User: The target is the bacterial ribonuclease VapC, or possibly one domain of it, and the binder is an 85-residue minibinder.

Target sequence: MLDTSICIYVIKKRPMAFLEKFNSFERNALCVSVVTYAEMRYGVERSSSRKMNSRILDNFISRLTVFPWDADAALEYGKLRVALEKKGTPIGNMDMLIAAHALSRDCVLVTHNVREFSRIQNLRHEDWA

Starting binder: SEEAEKENKRIVDQYQWALQFAEIFLDWAKENDPKLAKKVDKLIKEMRAILKKNGGIVTKKDLVELRKKKKALAKLIVKNAPPNQ

Predicted starting complex, target first:
Amino acid sequence: MLDTSICIYVIKKRPMAFLEKFNSFERNALCVSVVTYAEMRYGVERSSSRKMNSRILDNFISRLTVFPWDADAALEYGKLRVALEKKGTPIGNMDMLIAAHALSRDCVLVTHNVREFSRIQNLRHEDWA
Amino acid sequence: SEEAEKENKRIVDQYQWALQFAEIFLDWAKENDPKLAKKVDKLIKEMRAILKKNGGIVTKKDLVELRKKKKALAKLIVKNAPPNQ
Repeated sequence: MLDTSICIYVIKKRPMAFLEKFNSFERNALCVSVVTYAEMRYGVERSSSRKMNSRILDNFISRLTVFPWDADAALEYGKLRVALEKKGTPIGNMDMLIAAHALSRDCVLVTHNVREFSRIQNLRHEDWA
Repeated sequence: SEEAEKENKRIVDQYQWALQFAEIFLDWAKENDPKLAKKVDKLIKEMRAILKKNGGIVTKKDLVELRKKKKALAKLIVKNAPPNQ
């Protein structure tokens, strides 16, 4: 599961280079949470080049699976939030939703923000940047 | 072999996906920087021609050339893309 940080990094810094890392994966084997997609749509609406950035996002998403944030994610979210509160290691609200989603689907979370997600003990994560 | 055909399809699909990104940038460049648009358009056309030749089979030599052109295209996009902020 790709998080928001890695998606933005790929689009902005490596728009043509995702072939190198993604080449080992079948079409639609990579996925994003709908929470990540929502954050990226917010970024598009804020941008000065909305039309171009909307097309870039549509193209990026066309080869990925977008998973709805569902009841299984909500069950993992409850467990995750209590665990982080007990450890006194808060993370961002959107990152918590994405992490819970990755846990619920037994996904490796691909992120450029390793510091935040490393606070989650049972979350497999990698930085592809 | 079937494995070689599957790998060739994966390579072609991923380059087509990357070229779709570049075509979106080309449309912007046509309106904002025609000299840049000419450079980008040339690279896109050359890469698409490589993907089409030999019945869509990408040789090792073709892949080397595709990688070089992709790097040149990526540099033009990153350097000249409008700021997102």

What site does the binder cover?

Model: It covers a mostly helical surface where the target's nonpolar Pro15, Met16, Met52 and Ile56 lie among the charged Lys12, Glu20, Arg55 and Arg63. The binder meets it with its first and third helices and its C-terminal tail. All structures here, and all verdicts on binding, are computed rather than measured.

User: What does P83I do in the tail?

Model: P83I scores far above the starting design and becomes the best design so far. The proline only grazes the target's Ser48, whereas isoleucine packs against its Ile11, Lys12 and Ile56. Covering that patch with a branched hydrocarbon probably anchors the tail. The backbone of binder Asn84 also gains a hydrogen bond to target Asn53.

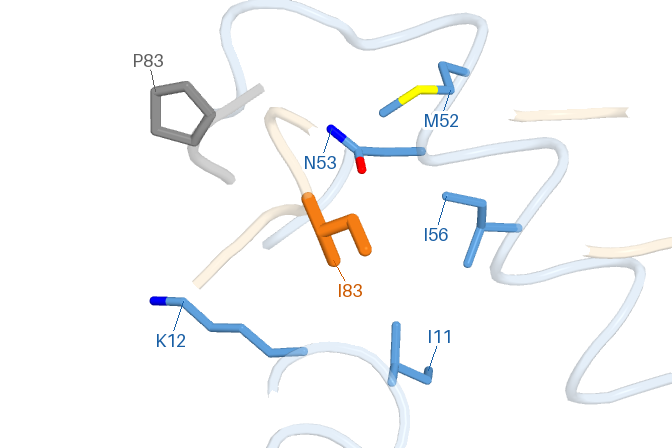
P83I with the old binder laid onto the new pose, showing the old side chain in gray, the new in orange, and target residues including Ile11, Lys12 and Ile56 in blue. Each close-up shows one of several predicted models, with close polar atoms joined by dashes; some don't hold up in repeat predictions, and the text doesn't count them.

User: Building on that, what about I83W+N84D?

Model: I83W+N84D scores below the best design so far. Tryptophan keeps the target's Lys12 and Ile56 but trades Ile11 for Met52. Aspartate only brushes target Lys12, and the backbone hydrogen bond to Asn53 disappears. Either change could be responsible, and neither is kept.

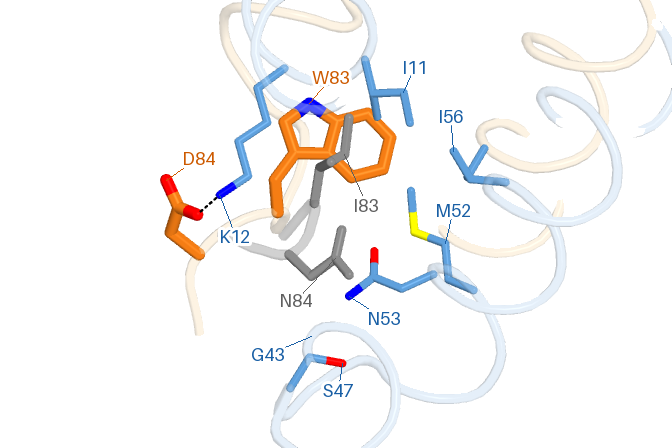
I83W+N84D beside target Ile11, Lys12, Met52, Asn53 and Ile56.

User: And I24D, in the first helix?

Model: I24D scores far below the best design so far. The binder's Ile24 rests against target Arg55, Ile56 and Asn59. The variant has no reliably predicted pose, so its contacts are unknown, but burying a charge beside the target's nonpolar Ile56 would plausibly be costly.

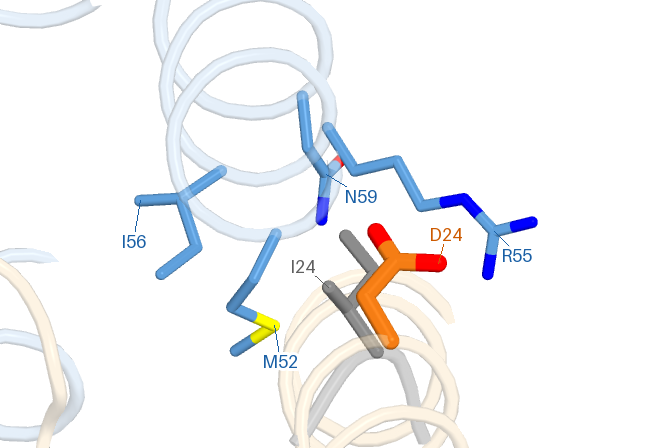
I24D with target Met52, Arg55, Ile56 and Asn59.

User: How does L73I+Q85M fare?

Model: L73I+Q85M scores above the best design so far, and both changes carry forward. Binder position 73, in the third helix, touches target Met16 before and after. At the tail's tip, glutamine hardly reaches target Ile8, while methionine lies against the target's Ile11, Gly43, Val44, Asn53 and Ile56. A flexible nonpolar chain seems suited to that surface, though this variant cannot divide the credit between the changes.

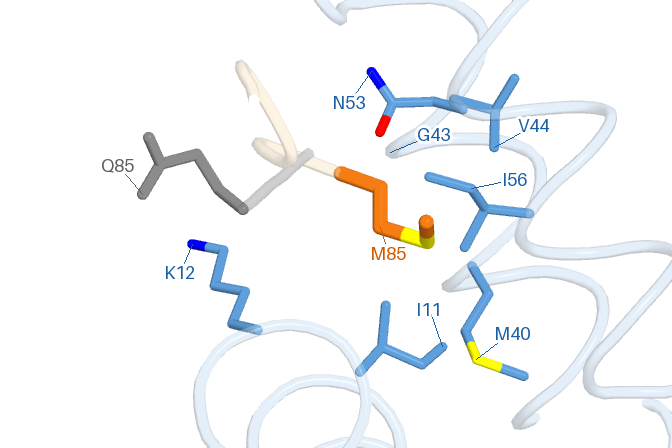
Q85M among target Ile11, Gly43, Val44, Asn53 and Ile56.

User: What happens with K70H?

Model: With K70H, the variant scores below the best design so far. The binder's Lys70, in the third helix, packs against target Met16 and forms a salt bridge with Glu20. Histidine touches the target's Met16 and Leu19, but it is shorter and mostly neutral, and the lost charge pair is the likely cost.

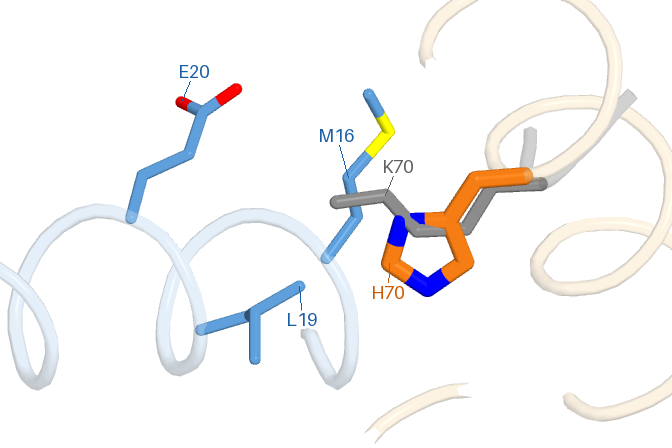
K70H near target Met16, Leu19 and Glu20.

User: What about P82R+I83W?

Model: P82R+I83W scores far below the best design so far. The tail's Pro82 sits against target Ser49 and Met52, with a backbone hydrogen bond to Asn53, while arginine finds no lasting partner. Tryptophan again loses target Ile11, and here Lys12 too. Binder Asn84 also loses hydrogen bonds, suggesting that the pair unsettles the tail.

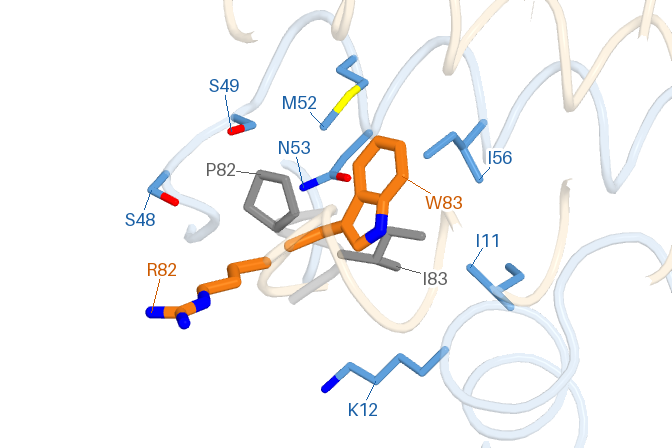
P82R+I83W with target Ile11, Lys12, Ser49, Met52 and Ile56.

User: What does I83A do?

Model: I83A scores far below the best design so far. Alanine makes a backbone hydrogen bond to target Lys12 but gives up the packing against Ile11, Lys12 and Ile56. The binder's Pro82 and Asn84 both lose hydrogen bonds to target Asn53. A methyl group appears too small to seat the tail.

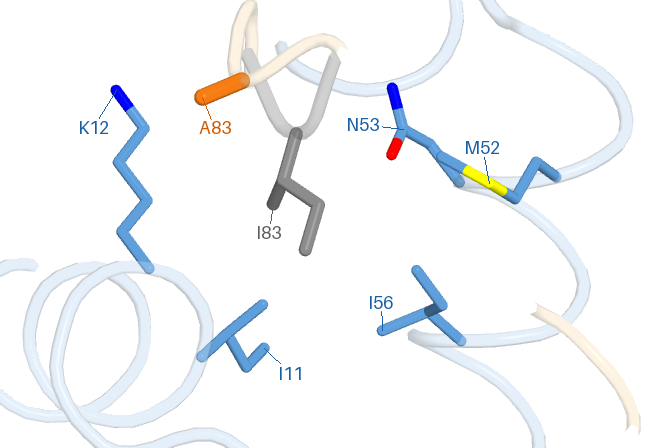
I83A facing target Ile11, Lys12, Asn53 and Ile56.

User: Back in the first helix, how about D13H+F21W?

Model: D13H+F21W scores far below the best design so far. The binder's Asp13 forms a salt bridge with target Arg63, whereas histidine holds no consistent contact. Tryptophan keeps phenylalanine's contacts with target Pro15, Met16 and Ile56 and adds Asn59. The lost charge, the larger ring or both could be at fault.

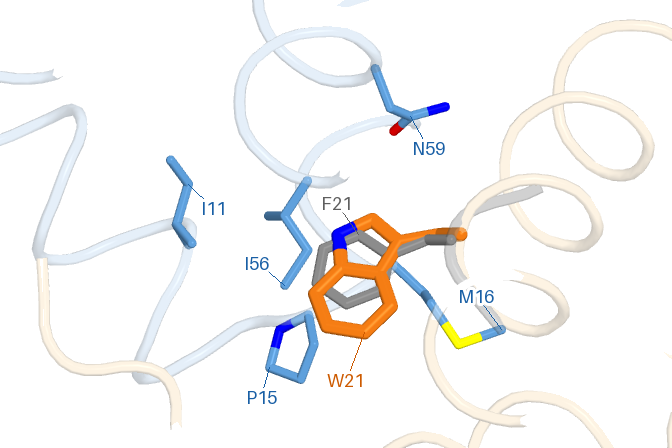
F21W beside target Pro15, Met16, Ile56 and Asn59.

User: And D27L?

Model: D27L scores below the best design so far. The binder's Asp27, also in the first helix, pairs with the positive charge of target Arg55, which leucine merely skims. Some packing appears elsewhere, but apparently too little to repay the salt bridge.

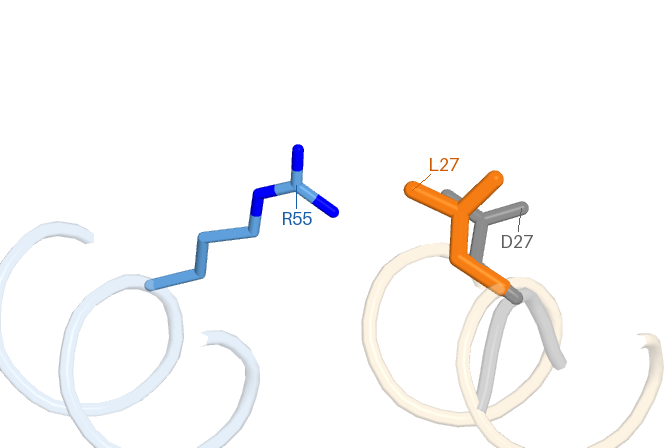
D27L opposite target Arg55.

User: Where does P82Q land?

Model: P82Q scores far below the best design so far. Glutamine keeps the backbone hydrogen bond to target Asn53 and adds a bond to Ser48, but loses the packing against Ser49 and Met52. Proline's ring restricts the backbone as well as offering a nonpolar surface, and a flexible polar chain probably replaces neither function.

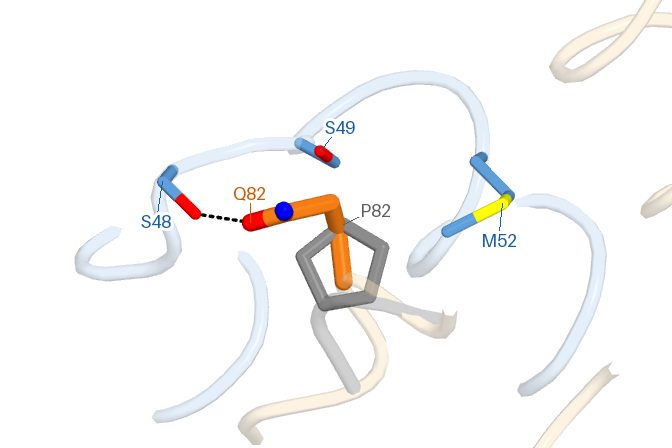
P82Q with target Ser48, Ser49 and Met52.

User: What comes of R10K+I83F?

Model: R10K+I83F scores about level with the best design so far and is not adopted. In the first helix, lysine loses arginine's contact with target Asn23. Phenylalanine retains the target's Ile11, Lys12 and Ile56 and adds Met52. An aromatic ring may therefore be tolerated when it covers the same patch, although the two changes could be offsetting each other.

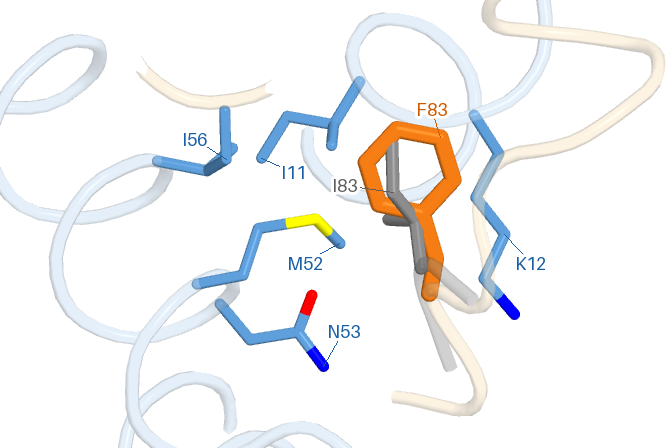
I83F against target Ile11, Lys12, Met52 and Ile56.

User: And A18M+I83N?

Model: A18M+I83N scores far below the best design so far. Methionine, in the first helix, keeps alanine's contact with target Met16 and adds Leu19. Asparagine replaces isoleucine's packing with just a backbone hydrogen bond to target Lys12. The resemblance to I83A points to the tail, but A18M is not tested alone.

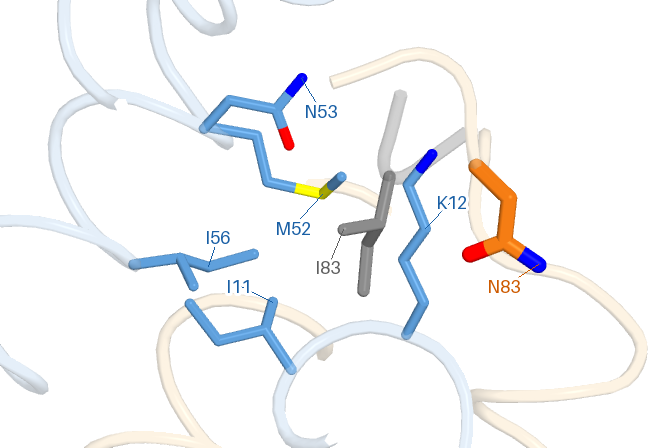
I83N near target Ile11, Lys12 and Ile56.

User: What is the effect of Q20N?

Model: The Q20N variant scores below the best design so far. The binder's Gln20 hydrogen-bonds from the first helix to target Asn59. Asparagine has the same amide on a chain one carbon shorter and scarcely reaches it, so length seems to matter. Binder Trp17 also loses a hydrogen bond to that residue.

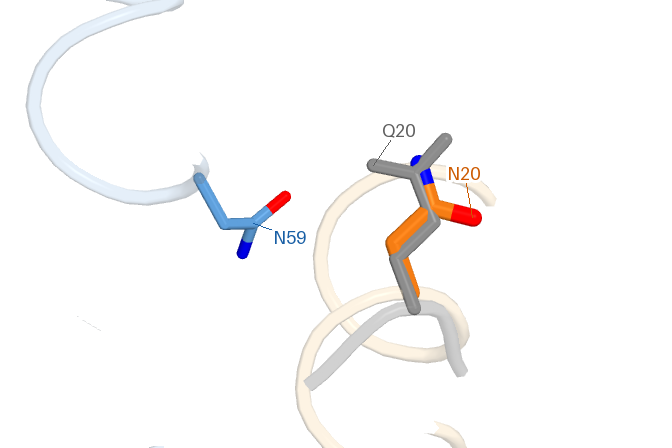
Q20N beside target Asn59.

User: How does I73F do?

Model: I73F scores below the best design so far. The binder's Ile73 leans on target Met16, while phenylalanine keeps no stable contact with the target. Both are hydrophobic, so the rigid ring is presumably a poorer fit.

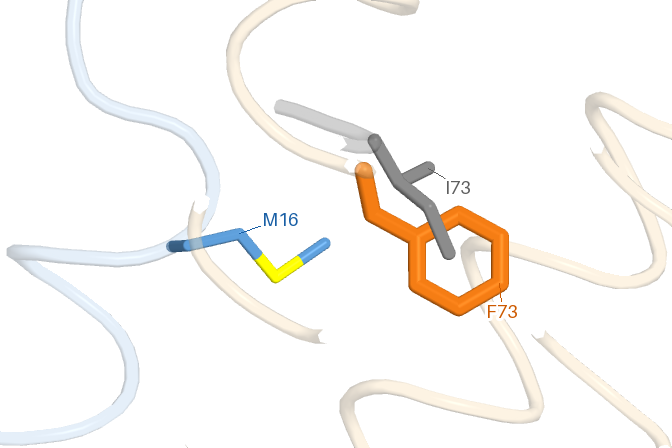
I73F with target Met16.

User: What about P82H?

Model: P82H scores below the best design so far. Histidine keeps neither proline's packing against target Ser49 and Met52 nor its backbone bond to Asn53. Binder Asn84 also loses hydrogen bonds to target Ser48 and Asn53, consistent with proline positioning the residues that follow it.

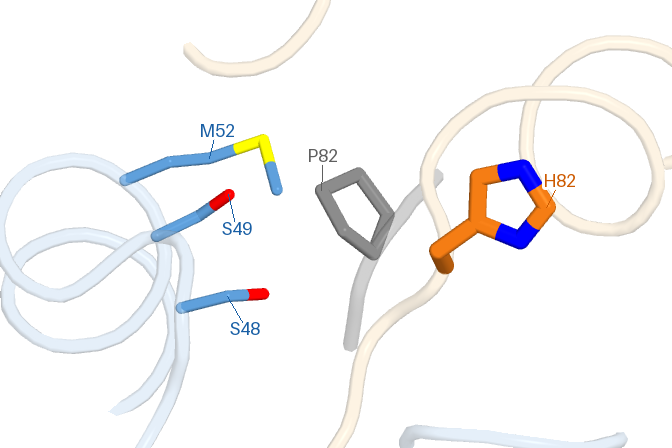
P82H near target Ser48, Ser49 and Met52.

User: And V78A, in the third helix?

Model: With V78A, the design scores below the best design so far. Valine packs against the target's Lys13 and Pro15, whereas alanine only grazes Pro15. Removing two methyl groups probably leaves that patch less well covered.

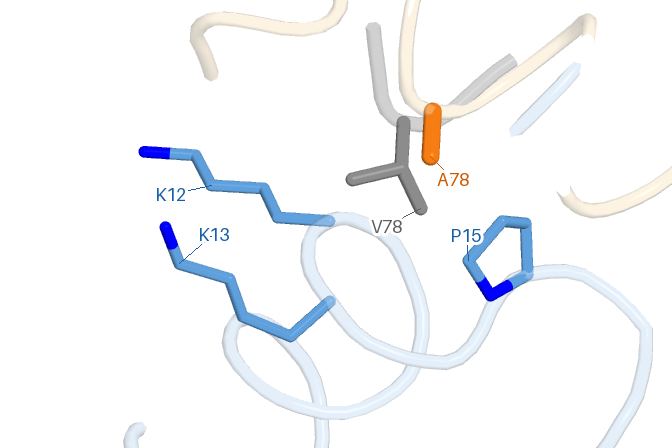
V78A facing target Lys12, Lys13 and Pro15.

User: What does N84Q do?

Model: N84Q scores above the best design so far and is carried forward. Asparagine touches target Ser47 and hydrogen-bonds to Ser48 and Asn53. Glutamine keeps the Ser47 contact and bonds to Asn53 through its backbone, but lets go of Ser48. Meanwhile, binder Met85 leaves target Gly43 and Val44 and gains Leu57, and binder Phe21 reaches target Ile11. Better nonpolar packing nearby may outweigh the lost hydrogen bonds, since glutamine's own contacts do not explain the gain.

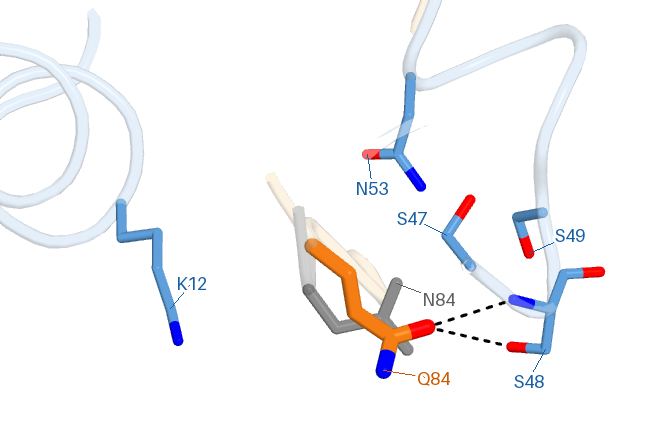
N84Q among target Ser47, Ser48, Ser49 and Asn53.

User: How does I77L+M85E compare?

Model: I77L+M85E scores far below the best design so far. Binder position 77, in the third helix, touches target Pro15 either way. Methionine nestles among the target's Ile11, Met40, Ile56 and Leu57, while glutamate has only a backbone-to-backbone hydrogen bond with Ser48. A charge being excluded from that nonpolar pocket is the likelier cause, though the changes are not separated.

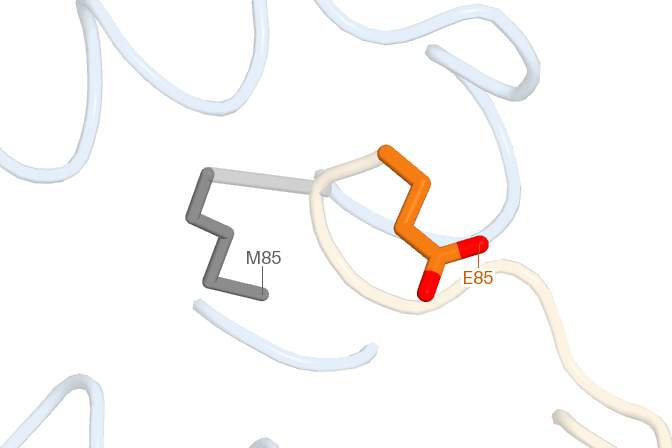
M85E with the old binder laid onto the new pose and no target residue near enough to be drawn.

User: And I73L?

Model: I73L, which restores the starting residue, scores below the best design so far. Both side chains touch target Met16, so the contacts do not explain the difference. The result does suggest that isoleucine contributes something of its own to the earlier L73I+Q85M pair.

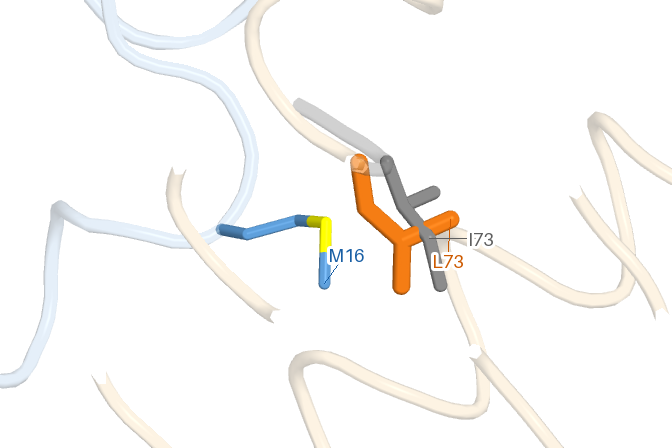
I73L beside target Met16.

User: Which design is best overall?

Model: It is the one carrying L73I+P83I+N84Q+Q85M, which scores far above the start and has a confidently predicted interface.

Final binder: SEEAEKENKRIVDQYQWALQFAEIFLDWAKENDPKLAKKVDKLIKEMRAILKKNGGIVTKKDLVELRKKKKAIAKLIVKNAPIQM

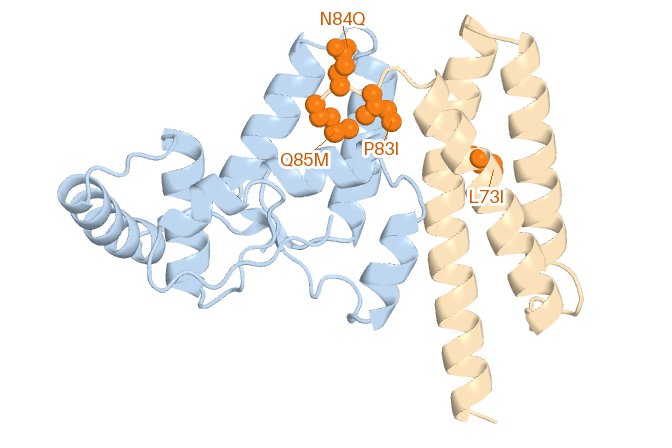
The whole final complex, with the target in pale blue, the binder in pale orange and the side chains that differ from the start as orange spheres.

User: What does this target want from a binder?

Model: The predictions favor a tail anchored by nonpolar side chains. The binder's Pro82 rests on target Met52, its Ile83 covers target Ile11, Lys12 and Ile56, and its Met85 reaches the pocket lined by target Met40 and Leu57. Between them, glutamine is preferred to asparagine at 84. Phenylalanine may be tolerated at 83.

Along the helices, they favor aliphatic side chains of a fitting shape: binder Ile24 against target Ile56, binder Ile73 against target Met16, and binder Val78 against target Pro15. The binder's aromatic Trp17, Phe21 and Trp28 also line the interface, though none is changed on its own. Around this core they favor complementary charges, with binder Asp27 facing target Arg55, binder Lys70 facing target Glu20 and, less certainly, binder Asp13 facing target Arg63. Glutamine is preferred to the shorter asparagine at binder position 20.

In the binder, the predictions argue against replacing Pro82, shrinking 78 or 83 to alanine, putting aspartate at 24, using leucine or phenylalanine at 73, and removing the salt bridges. Tryptophan or asparagine at 83 and glutamate at 85 also look unfavorable, although that evidence comes only from paired changes.